Side-chain swaps in a minibinder against a DUF1636 protein

The target is a DUF1636 domain-containing protein from Burkholderiales, possibly one domain of the full protein.

Target sequence: MTTEVLVCVTCRAAEASREAPRAGRLLFEAIQEKAFCDELPLTVRPIECMSGCSRSCTVAFQAPGKHSYLFGDLVADKDSIKQILDCAQLHATSGDGLLPRDKRPERLQNGLIARLPAPLS

The binder is an 83-residue minibinder.

Starting sequence: GNERRLRRLRREAKGASKRAKKAMWWMLNGYEPVEIELTRKELERVARILRKVFGKEAEIDIKSKHLAILRRKSGNEVIVEIV

Modelled complex:
Amino acid sequence: MTTEVLVCVTCRAAEASREAPRAGRLLFEAIQEKAFCDELPLTVRPIECMSGCSRSCTVAFQAPGKHSYLFGDLVADKDSIKQILDCAQLHATSGDGLLPRDKRPERLQNGLIARLPAPLS
Amino acid sequence: GNERRLRRLRREAKGASKRAKKAMWWMLNGYEPVEIELTRKELERVARILRKVFGKEAEIDIKSKHLAILRRKSGNEVIVEIV
């Protein structure tokens, strides 16, 4: 299993109409599309938001045997999509999944919500 | 989730052009019609892969020598300008 990029698809932008597409859904679609088109060795999956709505949009990285990360305050723009995928690739190449703040792309430096140790085997 | 179909589509589309892959990805996950330029050869590869992955659910409708429409029963639609 490669690094999974989990994107919350239920979050909305703060001022968005309820009739507008959800910001998290747009982010998920863009990330999965770019990963597919660029043939990146990542698995991009949707998840339903689990209390991260005040920090939307949220993205998590996880992989067997690695630290997991939950990031918030992300947006569905081109720079964020690139930086999320660049950071996911750093996670994928890291043996233990640790991502020191100064090694993460700018958009993922200050928005960390949680870091969890690898699941027990 | 279309995780099984996405995995198969990744395997079948490996090495295809980025615009051909975009067309196939939008057939799987698209939420609105999209217009994409493909050469005839790219369209032929896309059509073959879509038939393998989606079977009879996928419709490839050649409207003219310059226009095709790719559809799923789910309503996903890709408008192809044949270049």

The site is a mostly helical stretch of the target from R25 to E39, including the acidic E29, E33, D38 and E39 along with Q32, F36 and C37. All structures and binding effects here are computed predictions, not measurements. Each mutant is compared with the parent sequence, meaning the best design so far, and swaps always refer to binder residues.

1. Loop residue G15 hydrogen-bonds through its backbone to target E39. Say we engineer G15→L into the binder: is the prediction a gain, a loss or no real change in binding? Result: A large loss, and the parent sequence stays. The mutant cannot be placed on the target with confidence. Glycine allows backbone angles that strain other residues, so leucine may distort this loop.

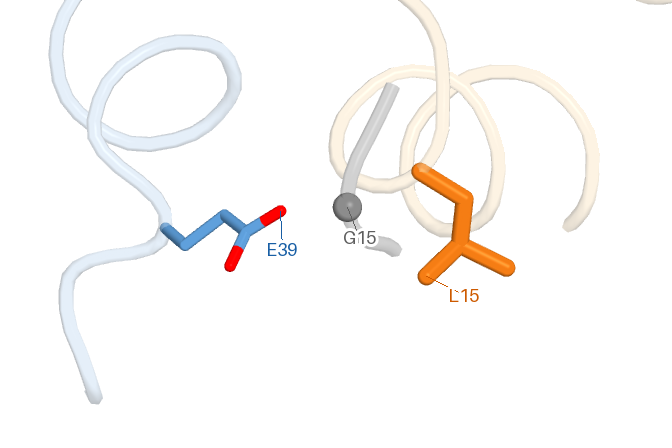
G15→L near target E39, laid onto the parent's pose, with the old residue gray, the new one orange and the target blue. Here and below, any dashes link polar atoms that lie close in one sampled model; the text counts only contacts that most of the models share.

2. Binder K14 grazes target E39, K18 forms a salt bridge with D38, K21 contacts F36, C37 and E39, and K22 rests on E33. Do K14→Y, K18→V, K21→R and K22→H together make a weaker binder? Result: Yes, it is predicted to be weaker, and the swaps are dropped. R21 keeps the lysine's contacts and H22 hydrogen-bonds to target E33, but V18 cannot pair with D38. Binder W25 and Y31 also lose contacts. These losses may contribute, though no single swap can be blamed.

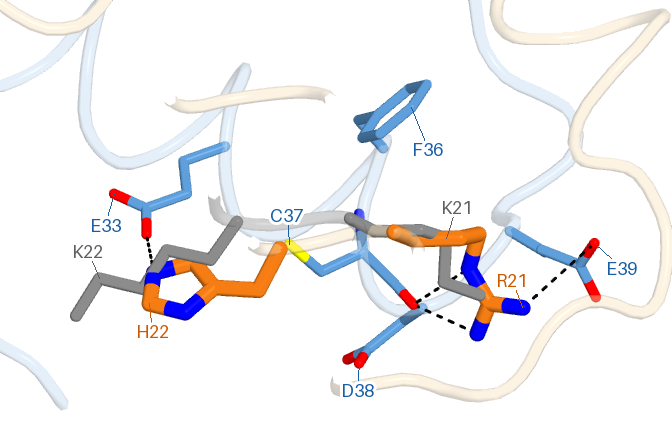
K21→R and K22→H with target E33, F36, C37, D38 and E39.

3. M24, in the binder's second helix, has no lasting contact with the target. Does predicted binding rise after M24→L? Result: Yes, it rises, and L24 joins the parent sequence. The leucine lies against target F36, which binder L6, L9, R10, K21 and W25 also touch in the starting design. It probably helps bury the aromatic ring more fully.

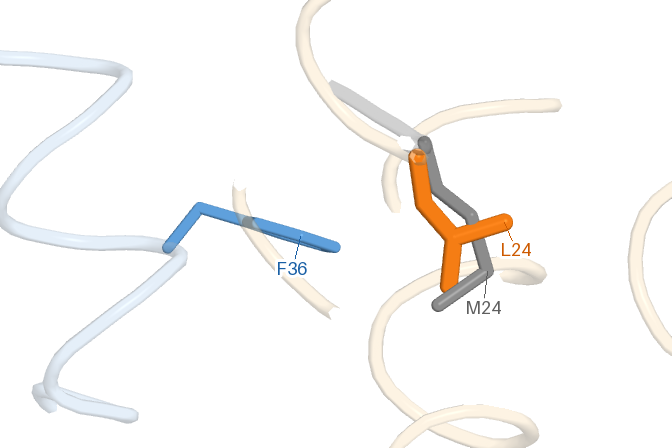
M24→L with target F36.

4. Binder R10 lies against target F36 and hydrogen-bonds to the nearby target backbone. K18 pairs with target D38, while W26 and N29 hydrogen-bond to target E33 and Q32, respectively. True or false: R10→W, K18→R, W26→Y and N29→H would together boost affinity? Result: False; predicted affinity drops sharply, and the parent stays. W10 spreads over target A35, F36, E39 and L40, but the hydrogen bonds from binder positions 10, 25, 26 and 29 disappear. R18 keeps the salt bridge while nearing the target's positive K34. The extra packing seems a poor trade for the polar contacts.

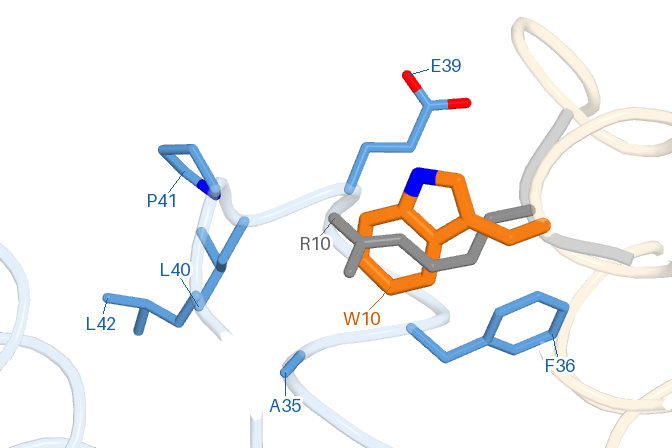
R10→W with target A35, F36 and E39 through L42.

5. In the loop after the second helix, binder N29 hydrogen-bonds to target Q32. Is N29→Y predicted to be affinity-enhancing, affinity-reducing or affinity-neutral? Result: Affinity-reducing, so it is not kept. Tyrosine leans on Q32 without that bond, binder W25 stops packing against Q32, and W26 loses its bond to target E33. The bulky ring may unsettle its neighbours.

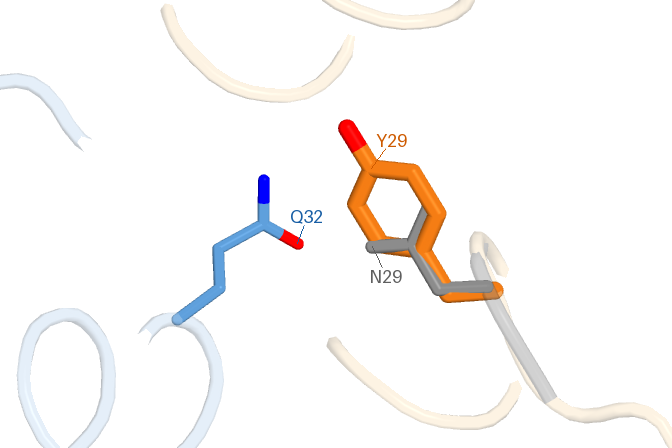
N29→Y with target Q32.

6. Say we instead replace the same asparagine, with its bond to target Q32, by N29→R. Gain, loss or no real change? Result: A large predicted loss, and N29 remains. Arginine only brushes Q32, binder W25 loses its own bond to Q32, and both W25 and Y31 come away from target E29. Among these neighbours, the long side chain apparently finds no useful partner.

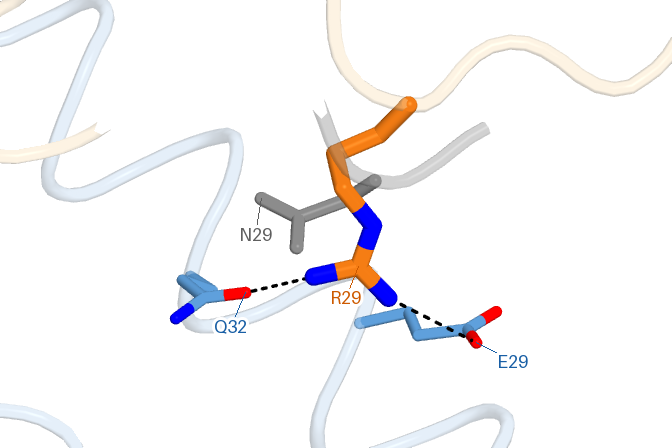
N29→R with target E29 and Q32.

7. Binder E3 pairs with target R45, and W25 covers target E29, Q32, E33 and F36. W25 and N29 both hydrogen-bond to Q32, and W26 to E33. Do E3→D, W25→Y, W26→R and N29→R make a weaker binder? Result: Not weaker; it is predicted to be stronger, in fact, and all four swaps enter the parent sequence. Y25 hydrogen-bonds to target E29 and Q32, R26 forms a salt bridge with E33, and R29 forms one with E29 despite the target's nearby R25. D3 makes no steady contact, and binder Y31 leaves target E29. Matching two acidic groups with arginines plausibly helps, and the changed neighbours may explain why N29→R now fits.

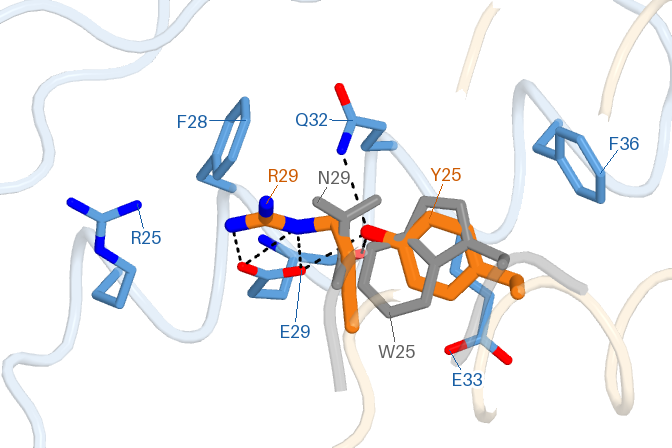
W25→Y and N29→R with target R25, F28, E29, Q32, E33 and F36.

8. Binder R29 now pairs with target E29, close to the like charge of target R25. Does binding rise after the reversal R29→N? Result: No, computed binding falls, so R29 stays. Asparagine regains its bond to target Q32 but gives up the salt bridge, which appears to be worth more. The preferred residue at this position thus depends on the rest of the binder.

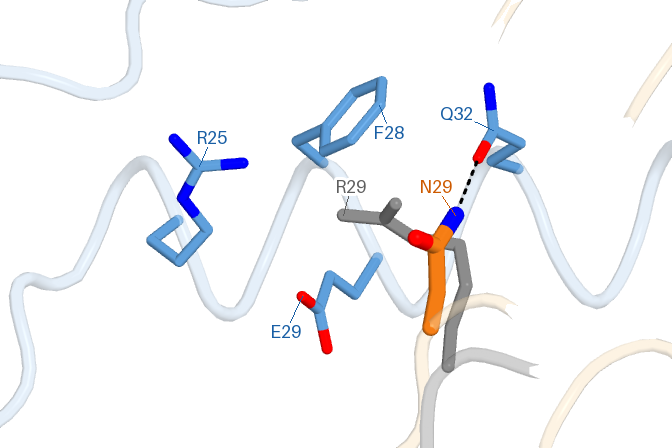
R29→N with target R25, F28, E29 and Q32.

9. Binder Y25 hydrogen-bonds to target E29 and Q32 and sits against Q32, E33 and F36. True or false: Y25→K would boost affinity? Result: False; predicted affinity falls steeply, and Y25 is retained. No reliable bound arrangement emerges. Lysine suits the surface's charge, but probably cannot replace the ring's broad packing and well-placed hydroxyl.

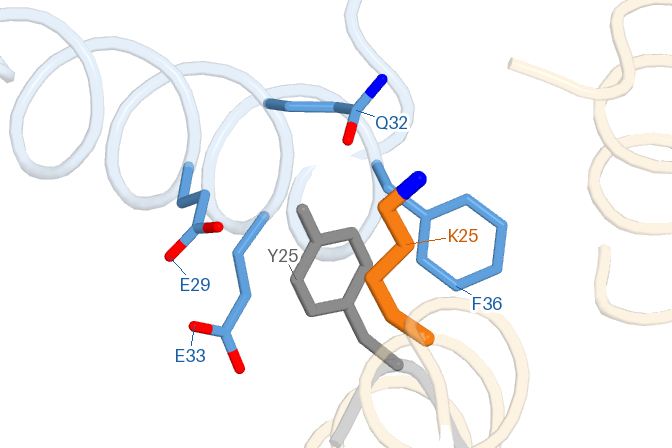
Y25→K with target E29, Q32, E33 and F36.

10. Binder L6, R10 and K21 all touch target F36. L6 also meets target Q32, R10 bonds to the backbone of L40, K21 pairs with E39, and K22 rests on E33. Say we introduce L6→V, R10→D, K21→H and K22→E: gain, loss or no real change? Result: A large predicted loss, and none is kept. The modelled complex is too uncertain to show new contacts. Removing three positive charges and adding two negative ones probably repels this acidic site, though the swaps cannot be judged separately.

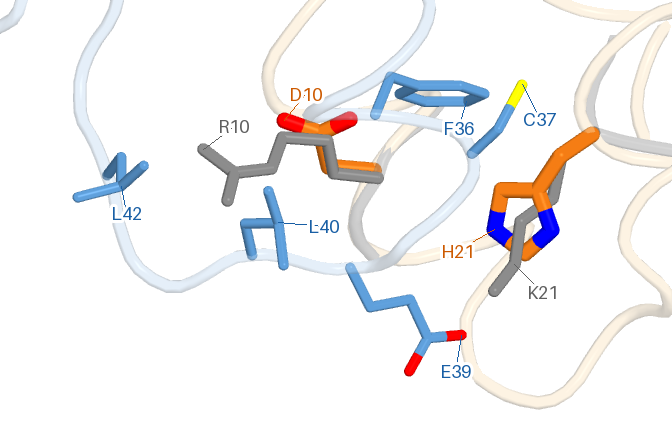
K21→H and R10→D, laid onto the parent's pose, with target F36, C37, E39, L40 and L42.

11. Binder R29 both packs against target E29 and pairs with its charge. Does R29→H make a weaker binder? Result: Yes, weaker by prediction, and the parent stands. Histidine only skims target E29 and Q32, although binder Y31 returns to E29. Shorter and mostly uncharged, histidine is probably a poor substitute in the salt bridge.

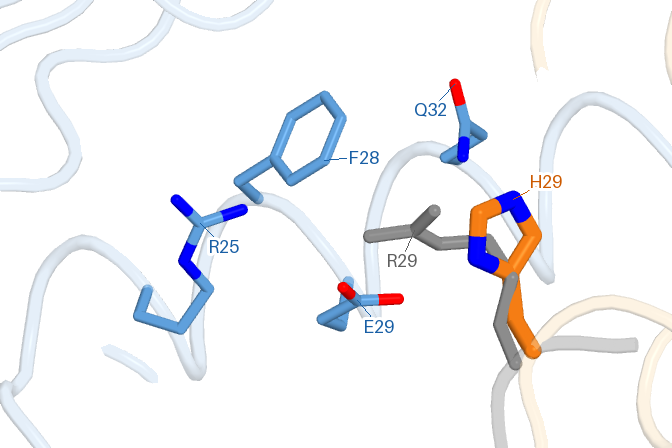
R29→H with target R25, F28, E29 and Q32.

12. Binder Y25 combines ring packing with hydrogen bonds to target E29 and Q32. Does binding rise after Y25→W restores the starting residue? Result: No, modelled binding falls, and tyrosine stays. Tryptophan still covers target Q32, E33 and F36 but makes neither bond. Binder R29 loses its salt bridge and L6 its contact with Q32, suggesting that tyrosine also leaves its neighbours better placed.

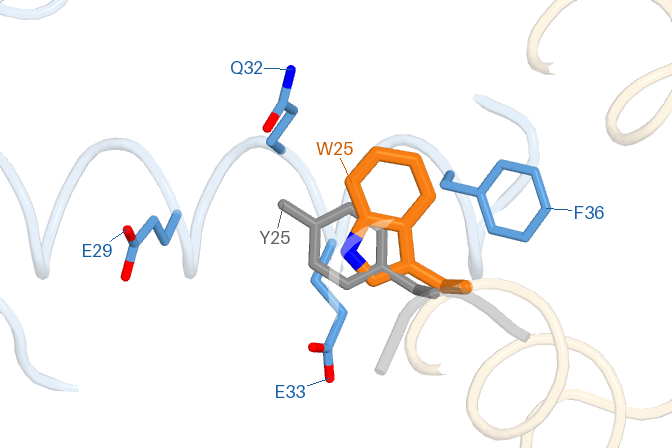
Y25→W with target E29, Q32, E33 and F36.

13. S74 sits in a binder loop with no persistent target contact. Is S74→D affinity-enhancing, affinity-reducing or affinity-neutral? Result: Affinity-enhancing in the prediction, so D74 joins the parent sequence. The aspartate makes no steady contact either, but binder Y31 now lies against target E29 and E33 and hydrogen-bonds to E33. The effect may be indirect, and the contacts do not show how it arises.

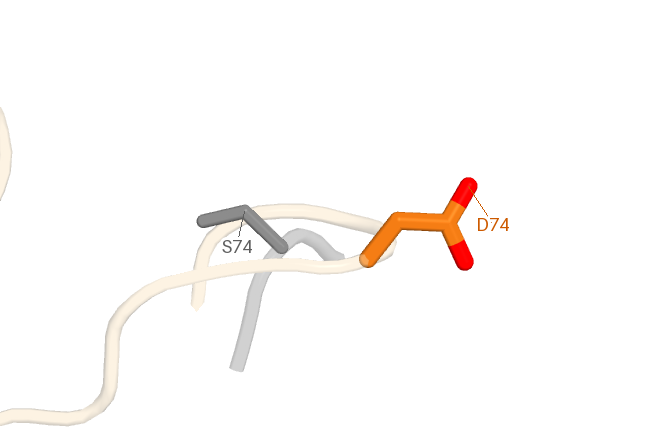
S74→D, with no target residue near enough to draw.

14. In this parent, binder Y25 still bonds to target E29 and Q32 and touches E33 and F36. True or false: with D74 present, Y25→W would boost affinity? Result: False; predicted affinity goes far down, and the swap is dropped. Tryptophan again packs without either hydrogen bond. Binder Y31 gains a bond to target Q32, but L6 loses its packing against Q32, as does R26 against E33. The repeated loss supports a role for the tyrosine's hydrogen bonds.

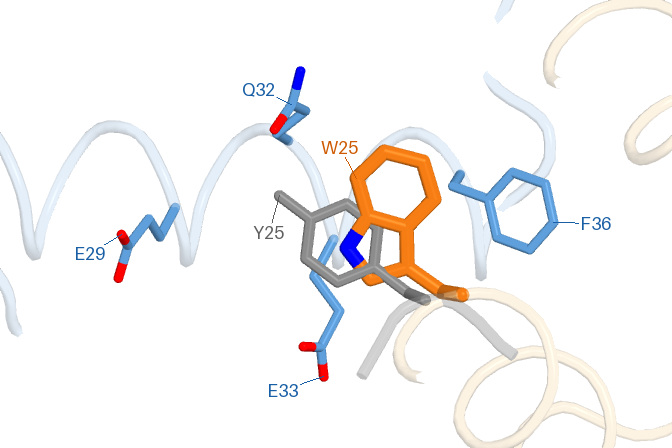
Y25→W with target E29, Q32, E33 and F36 drawn alongside.

15. L6, in the binder's first helix, rests against target Q32 and F36. How would you categorise L6→G: enhancing, reducing or neutral for predicted affinity? Result: Strongly reducing, so L6 remains. Glycine holds neither contact, and binder R26, R29 and Y31 also lose some packing. The swap likely uncovers part of F36 and may loosen the helix.

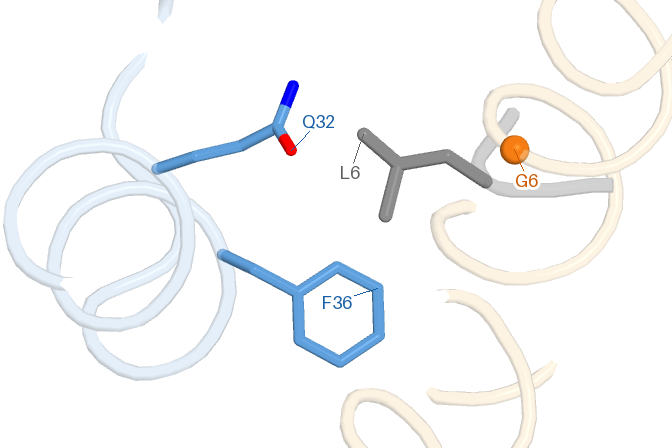
L6→G with target Q32 and F36.

16. Binder R10 touches target F36, K18 pairs with D38, K22 rests on E33, and Y31 contacts E29 and hydrogen-bonds to E33. Say we engineer R10→V, K18→H, K22→R and Y31→F: gain, loss or no real change? Result: A predicted loss, leaving the parent unchanged. V10 still touches target F36 and R22 gains a salt bridge with E33, but H18 shifts to target C37 and F31 to target L26. Losing the D38 pairing and the tyrosine's bond may outweigh the new bridge.

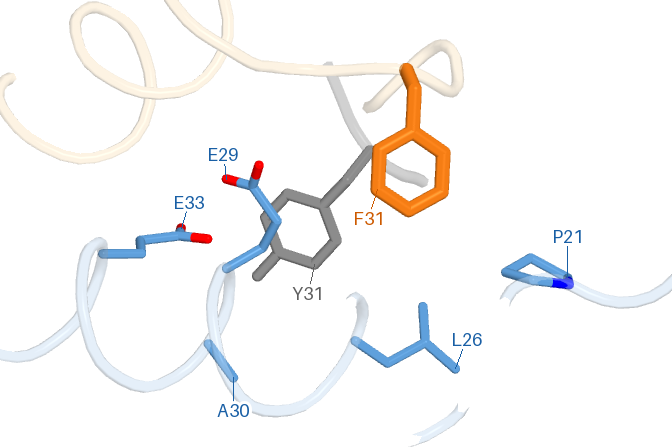
Y31→F with target P21, L26, E29, A30 and E33.

17. Binder Y25 bonds to target E29 and Q32, and Y31 to E33, while binder L43 and D74 have no regular target contact. Do Y25→W, Y31→R, L43→A and D74→S make a weaker binder? Result: Yes, it is computed to be weaker and is set aside. W25 again lacks the hydrogen bonds, and binder L6 leaves target Q32 and F36. R31 forms a salt bridge with target E29, near target R25. Two of these swaps undo choices favored in single-swap comparisons, which may account for the loss.

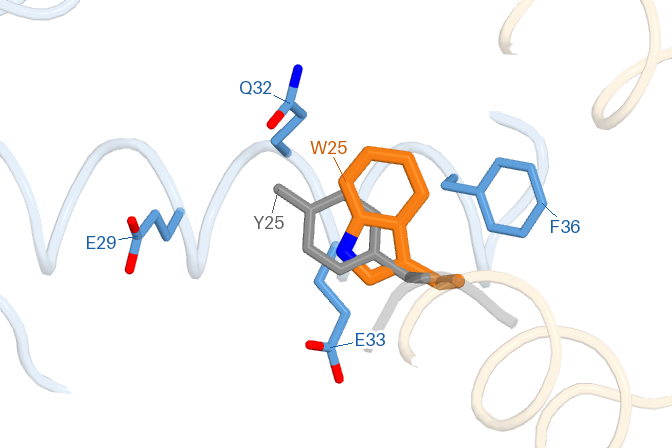
Y25→W with the target's E29, Q32, E33 and F36.

18. Binder L9 lies against target F36, A16 grazes E39, and Y25 and Y31 between them bond to E29, Q32 and E33. Does binding rise after L9→Y, A16→K, Y25→T and Y31→G? Result: No, predicted binding falls greatly, and the parent stays. The mutant has no dependable position on the target. Removing both interface tyrosines is a plausible cause, though the other swaps may add to it.

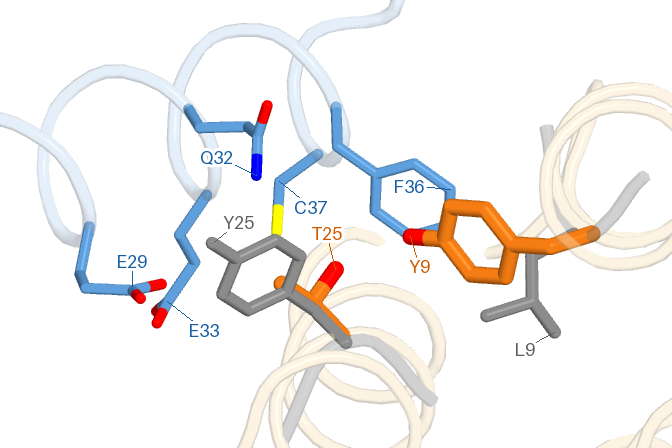
Y25→T and L9→Y, laid onto the parent's pose, with target E29, Q32, E33, F36 and C37.

19. The binder's loop residue Y31 covers target E29 and E33 and hydrogen-bonds to the latter. True or false: Y31→P would boost affinity? Result: False; expected affinity goes down, and Y31 is kept. Proline has no lasting target contact, and binder R26 loses its packing against E33. Proline probably lacks the reach, and it has no hydroxyl to offer.

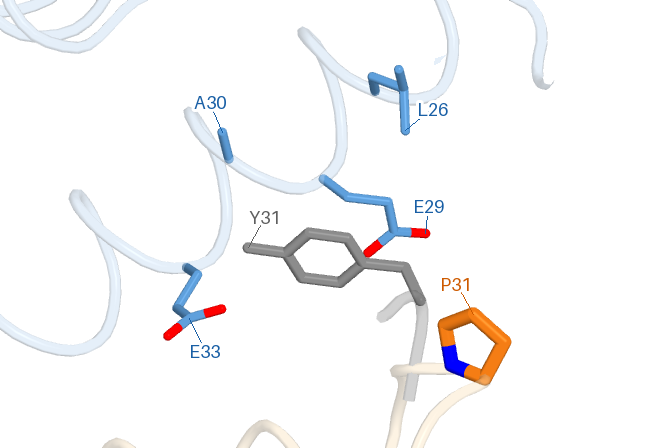
Y31→P with target L26, E29, A30 and E33.

The best design overall is mutant 13, which carries E3→D, M24→L, W25→Y, W26→R, N29→R and S74→D. It is predicted to bind far better than the starting design, with a confidently modelled interface.

Final sequence: GNDRRLRRLRREAKGASKRAKKALYRMLRGYEPVEIELTRKELERVARILRKVFGKEAEIDIKSKHLAILRRKDGNEVIVEIV

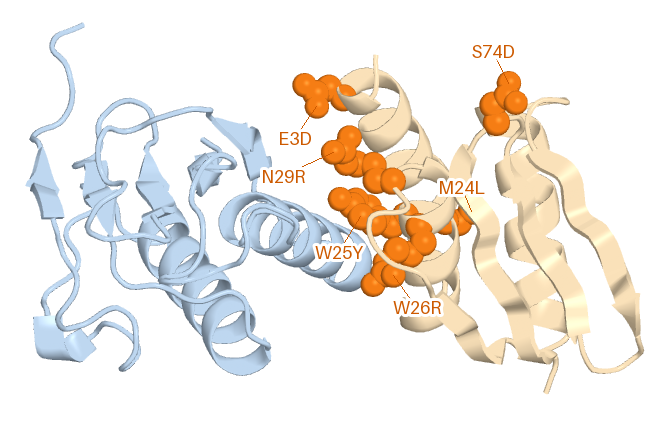
The final complex, with the target pale blue, the binder pale orange and side chains that differ from the start as orange spheres.

The predictions favor a binder that surrounds target F36 with nonpolar surface. Leucines at binder positions 6, 9 and 24 supply it, along with the long side chains of R10 and K21. Binder position 25 does best with tyrosine, which touches F36 while hydrogen-bonding to target E29 and Q32.

Around this centre, the predictions favor positive side chains that reach the target's acids: binder K18 to D38, K21 to E39, R26 to E33 and R29 to E29. Only R29 is tested alone, and it helps only in the background containing D3, Y25 and R26. The binder's loops do best with glycine at 15, tyrosine at 31 and, for unclear reasons, aspartate at 74.

By the same predictions, avoid leucine at binder position 15, glycine at 6, proline at 31, and lysine or tryptophan in place of Y25. Acidic side chains facing this acidic site also look unfavorable, although that evidence comes from combined swaps.